# Editing a minibinder against ribosomal-protein-alanine N-acetyltransferase

The target is ribosomal-protein-alanine N-acetyltransferase from Lactobacillaceae.

Target sequence: MMRDMHPMLRKFKSWFGRTAPASVLQFSTQPVTLQGITYQLKKAAEPDVPEMLAVERRIYAGRQPWDARAFHSELRRYDKALYLNAYQNGHLVAYIGTWFTPREAHVTNLAVDPDWQQRGLGRFLLETMIERARAAGTPRVTLEVRVDNMPAIALYHSVGFRDGAIKPNYYIADQMDARNMILDLPAEKESD

Starting binder: EVNFDKYKDPSDLRHFILNGLYQGASDEFRERAKEHLRRRIAEATDGDDKDLFEMTLEEVEEI

All structures and binding outcomes here were computed, and none was measured.

## Step 1: Q23E

Gln23, in the binder's first helix, only grazed the target around Trp66 and Ile172. Predicted engagement of the target by the Q23E variant intensified, making it the best design so far. Glu23 packed against the target's Tyr171 and Ile172 and hydrogen-bonded to the backbone of Ile172 and Ala173, probably because a carboxylate readily accepts bonds from backbone amides.

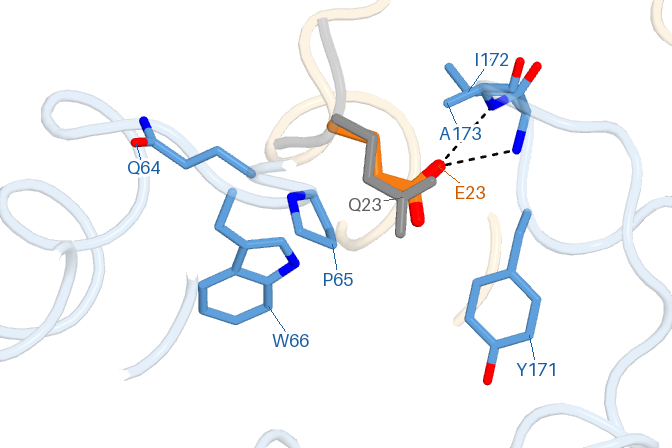
Q23E near the target's Tyr171, Ile172 and Ala173, with the old side chain gray, the new one orange and target residues blue. Each close-up shows one of several predicted models, with close polar atoms joined by dashes; some don't hold up in repeat predictions, and the text doesn't count them.

## Step 2: M55E

Met55, in the third helix, lay against the target's Arg18 and Lys80. For the M55E variant, the predicted strength of binding shrank, and Met55 stayed. Glu55 formed a salt bridge with Lys80 but left Arg18, suggesting that the charge pair did not repay the lost packing.

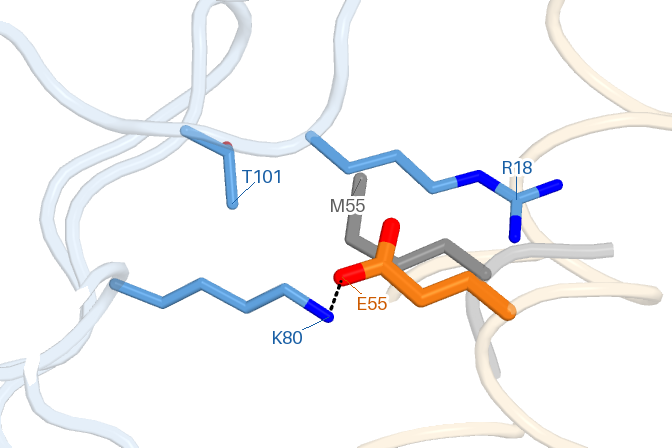
M55E beside the target's Arg18, Lys80 and Thr101.

## Step 3: P10Q + E54P

Pro10, in the first helix, brushed the target's Arg103, while Glu54, in the third, formed a salt bridge with its Arg18. Computed for P10Q + E54P: far weaker binding, so both were discarded. No reliable bound arrangement emerged. Pro54 cannot make the salt bridge and may have distorted its helix, though neither edit was tested alone.

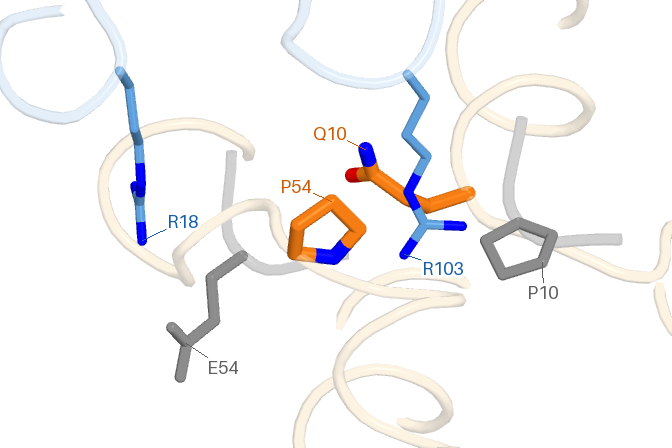
P10Q + E54P laid onto the earlier design's pose, near the target's Arg18 and Arg103.

## Step 4: D12Q + N19I + E58Q

The binder's Asp12 and Glu58 formed salt bridges with the target's Lys167 and Arg18, respectively. Its Asn19 hydrogen-bonded to the target's Trp66 and rested on Tyr170. Modelled engagement by this variant waned sharply, and it was dropped. It could not be placed with confidence, perhaps because too many polar anchors were removed together.

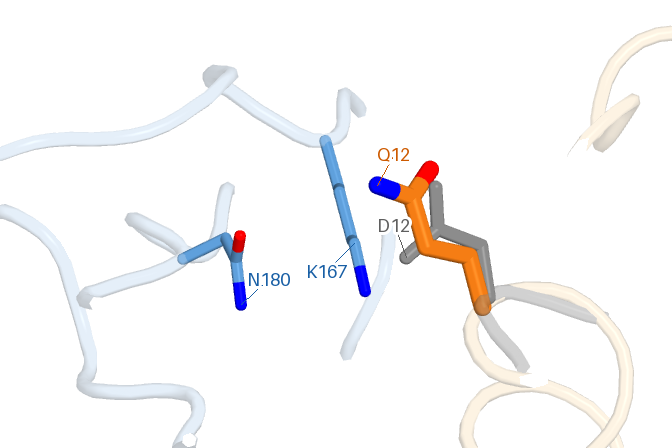
D12Q laid onto the earlier design's pose, near the target's Lys167 and Asn180.

## Step 5: E35A + I63Y

Glu35, in the second helix, had no lasting target contact, and the terminal Ile63 hydrogen-bonded through its backbone to the target's Arg69. For E35A + I63Y, the expected strength of binding grew, and both were carried forward. Tyr63 hydrogen-bonded to Arg69 and packed along Arg69, Ala70 and Ser73. With Ala35 making no steady contact, the ring's coverage of this target helix is the likelier, though unproven, cause.

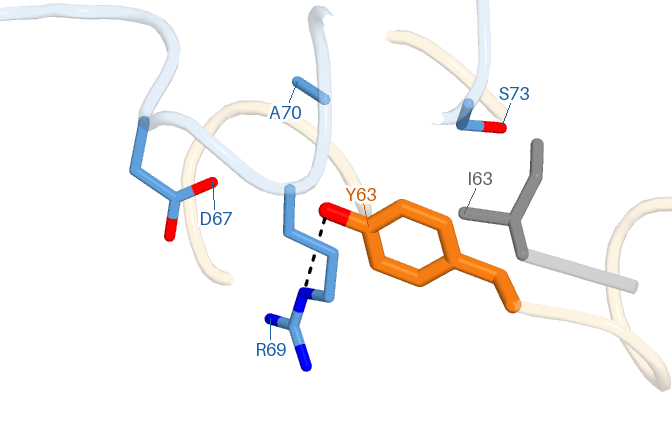
I63Y beside the target's Arg69, Ala70 and Ser73.

## Step 6: D12W + G47Y

The binder's Asp12 paired with the target's Lys167 but sat near its like-charged Glu144. Gly47, in the third helix, had no persistent contact. Computed for D12W + G47Y: weaker binding, and neither was kept. Trp12 packed on the target's Ala165, Lys167 and Asn180, while Tyr47 found no partner. Bulk may have been a poor substitute for the salt bridge.

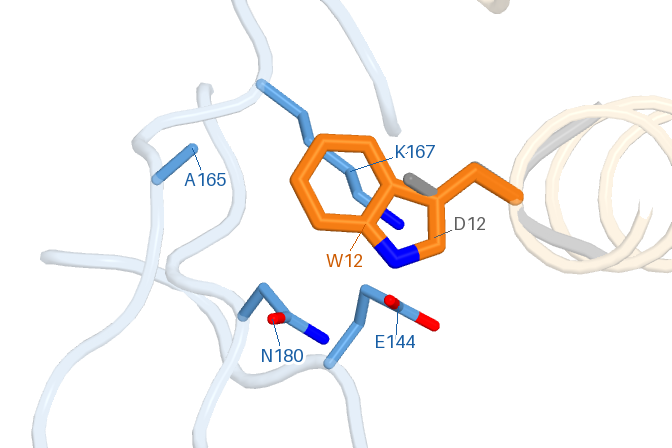
D12W among the target's Glu144, Ala165, Lys167 and Asn180.

## Step 7: G20L + E23D + L52F

In the first helix, Gly20 skimmed the target's Ile172 and Glu23 bonded to the backbone there. Leu52, in the third, packed on the target's Phe16 and Trp99. Predicted engagement by this variant waned greatly, and it was set aside. Leu20 reached Ile172 and Phe52 met Trp15 and Trp99, but Asp23 lost its hold. Shorter reach at 23 or crowding by the larger residues could have been responsible.

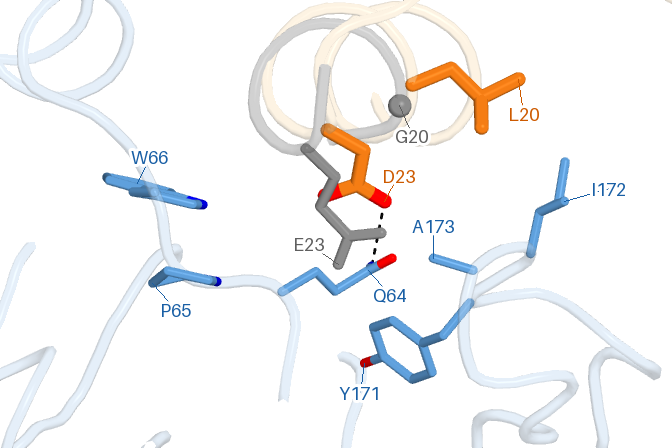
G20L and E23D near the target's Trp66, Tyr171, Ile172 and Ala173.

## Step 8: S11A + L52M

The binder's Ser11 hydrogen-bonded to the target's Glu104, and Leu52 sat on the target's Phe16 and Trp99. For S11A + L52M, the modelled strength of binding persisted, and the best design so far stood. Ala11 gave up the bond, while Met52 packed on the target's Trp15 and Trp99. Glu23's backbone bonds also vanished, so these polar links seemed dispensable or were compensated.

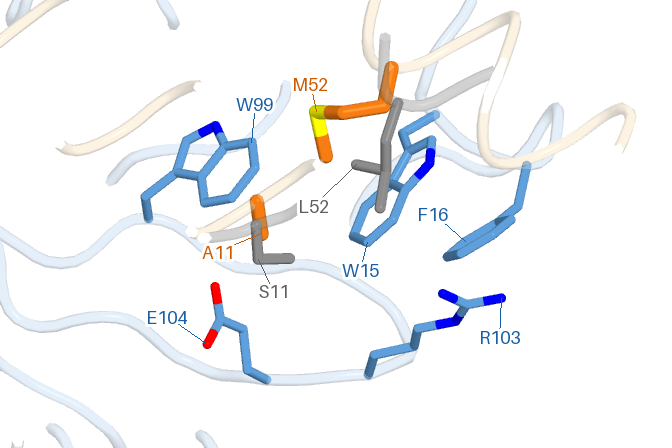
S11A + L52M near the target's Trp15, Phe16, Trp99 and Glu104.

## Step 9: E23K + G47V + Y63F

The binder's Glu23 held the target's Tyr171 to Ala173, Gly47 had no partner, and Tyr63 covered the target's Arg69, Ala70 and Ser73. Computed for this trio: weaker binding, so none was retained. Lys23 shifted to the target's Trp66, Phe63 lost Ala70, and Val47 made no steady contact. Lysine cannot accept backbone hydrogen bonds, which may explain part of the decline.

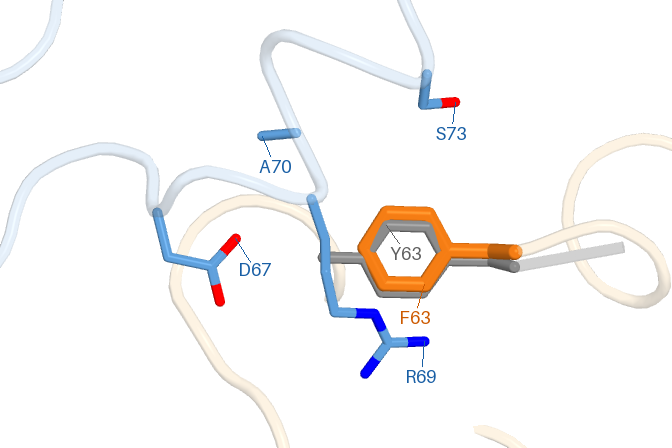
Y63F beside the target's Arg69, Ala70 and Ser73.

## Step 10: E59D

Glu59, in the third helix, packed against the target's Arg77 and formed a salt bridge with it. Expected engagement by the E59D variant persisted essentially unchanged, and Glu59 remained. Asp59 kept the bridge without the packing, suggesting that charge mattered more than length.

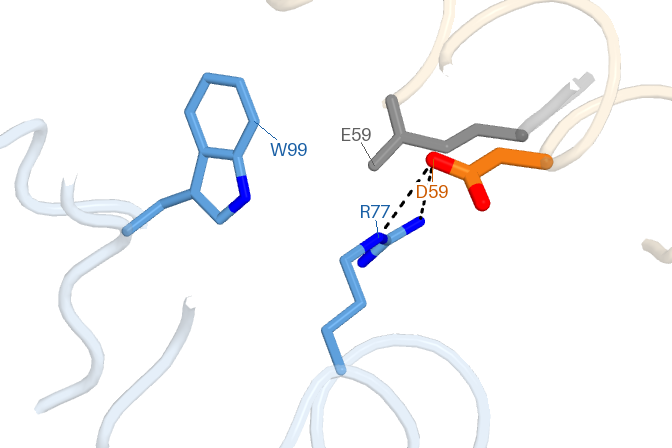
E59D near the target's Arg77 and Trp99.

## Step 11: F16I + E59K + Y63H

The binder's Phe16 packed on the target's Tyr170 and Ile172, Glu59 paired with its Arg77, and Tyr63 lay along its Arg69, Ala70 and Ser73. For this variant, the predicted strength of binding shrank steeply, and it was abandoned. Ile16 kept only Tyr170, His63 kept only Arg69, and Lys59 traded the salt bridge for a bond to the target's Ser73 backbone. Reduced packing and charge reversal plausibly both contributed.

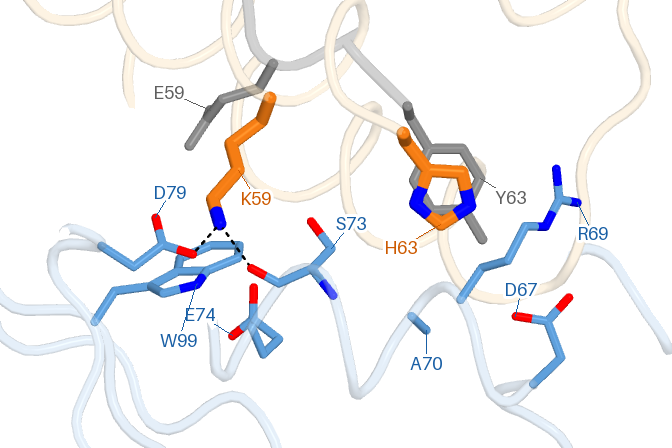
E59K and Y63H near the target's Arg69, Ala70, Ser73 and Glu74.

## Step 12: G20A + D48Y + K50D

The binder's Gly20 grazed the target's Ile172. In the third helix, Asp48 brushed the target's Phe16 and Arg103, and Lys50 had no stable partner. Computed for G20A + D48Y + K50D: tighter binding, giving a new best design so far. Ala20 packed on Ile172. Tyr48 settled against the target's Trp15, Pro102 and Arg103 and hydrogen-bonded to Thr101, while Asp50 formed a salt bridge with its Lys11. Any of these may have helped, even though Glu23's backbone bonds were lost.

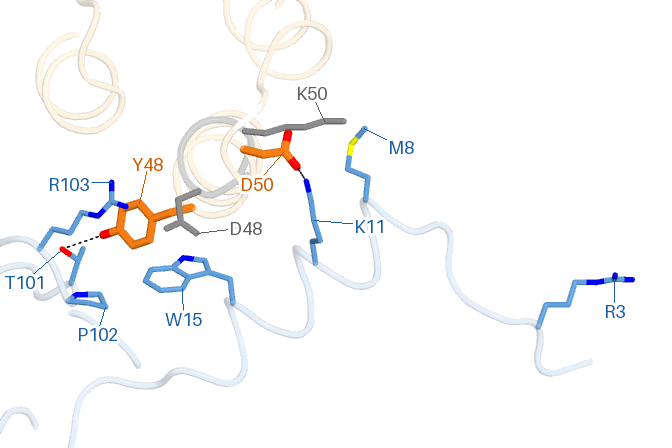
D48Y and K50D near the target's Lys11, Trp15, Thr101, Pro102 and Arg103.

## Step 13: E59D

In the updated binder, Glu59 still packed and paired with the target's Arg77. Modelled engagement by the E59D variant stayed about level, so the edit was not adopted. The salt bridge again survived, consistent with either acid serving here.

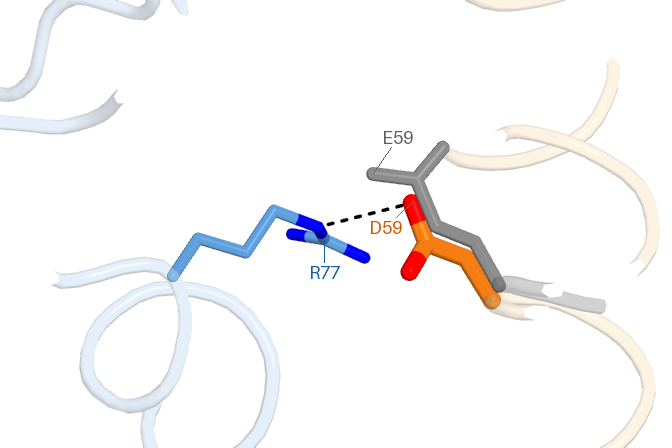
E59D beside the target's Arg77.

## Step 14: R14Q

Arg14, in the first helix, packed on the target's Trp99, close to its positively charged Arg77. For R14Q, the computed strength of binding shrank, and Arg14 stayed. Gln14 avoided the like-charge pairing and still touched Trp99, but the binder's His15 lost that ring, and Ser11 and Tyr22 lost hydrogen bonds. Arginine may have steadied these neighbors or interacted better with the tryptophan.

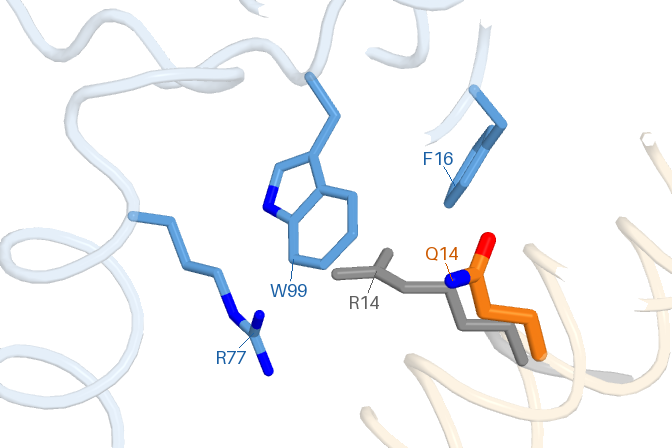
R14Q near the target's Phe16, Arg77 and Trp99.

## Step 15: M55E

The binder's Met55 now touched the target's Trp15, Phe16, Lys80 and Trp99. Computed for M55E: roughly unaltered binding, and methionine was retained. Glu55 paired with Lys80 but lost the packing and approached the target's acidic Asp79. The contacts do not explain why this exchange cost less than in step 2.

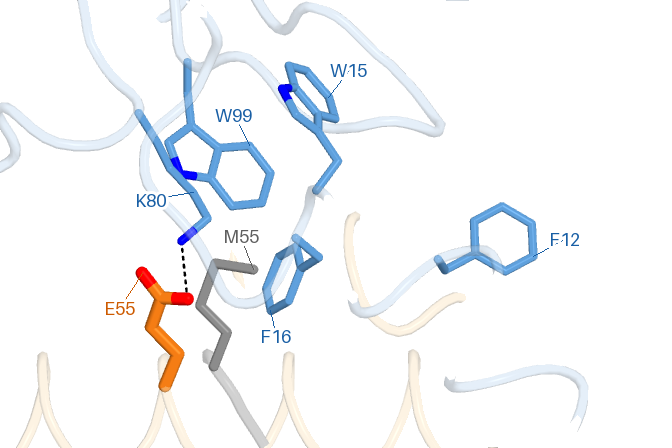
M55E near the target's Trp15, Phe16, Lys80 and Trp99.

## What this target wants from a binder

The best design overall carried G20A, Q23E, E35A, D48Y, K50D and I63Y. Its predicted binding was far stronger than the starting binder's, with a confidently modelled interface.

Final binder: EVNFDKYKDPSDLRHFILNALYEGASDEFRERAKAHLRRRIAEATDGYDDDLFEMTLEEVEEY

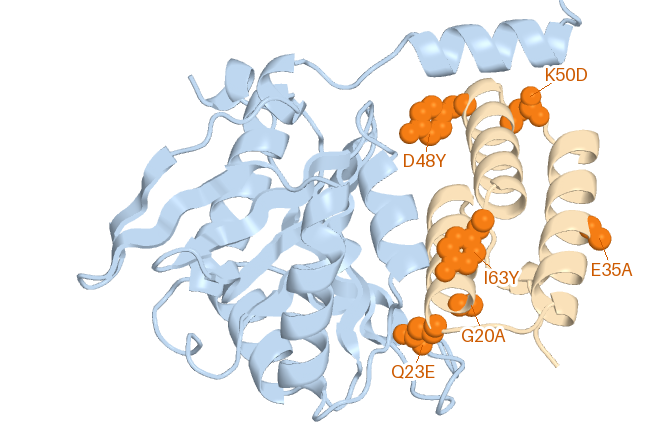
The final complex, with the target pale blue, the binder pale orange and side chains that differ from the start as orange spheres.

The predictions favored a first helix with Arg14 on the target's Trp99, Phe16 and Asn19 on its Tyr170, and a small Ala20 on its Ile172. The binder's His15 and Tyr22, never edited, combined ring packing with hydrogen bonds, His15 to the target's Glu104 and His106 and Tyr22 to its Ser73, Glu74 and Arg77. Glutamate was favored at 23, although it made no steady contact in the final model.

Elsewhere, they favored tyrosines at 48 and 63, near the target's Trp15 and Arg69, and nonpolar residues at 52 and 55 against its Trp99. Acids at binder positions 12, 49, 50 and 59 matched the target's Lys167, Arg103, Lys11 and Arg77, respectively.

The predictions argued against glutamine at 14 and found no gain from glutamate at 55. Less certainly, because these edits came in groups, they disfavored removing the acid at 12 or 59, placing proline at 54, shortening or reversing the charge of Glu23, and shrinking the aromatics at 16 and 63.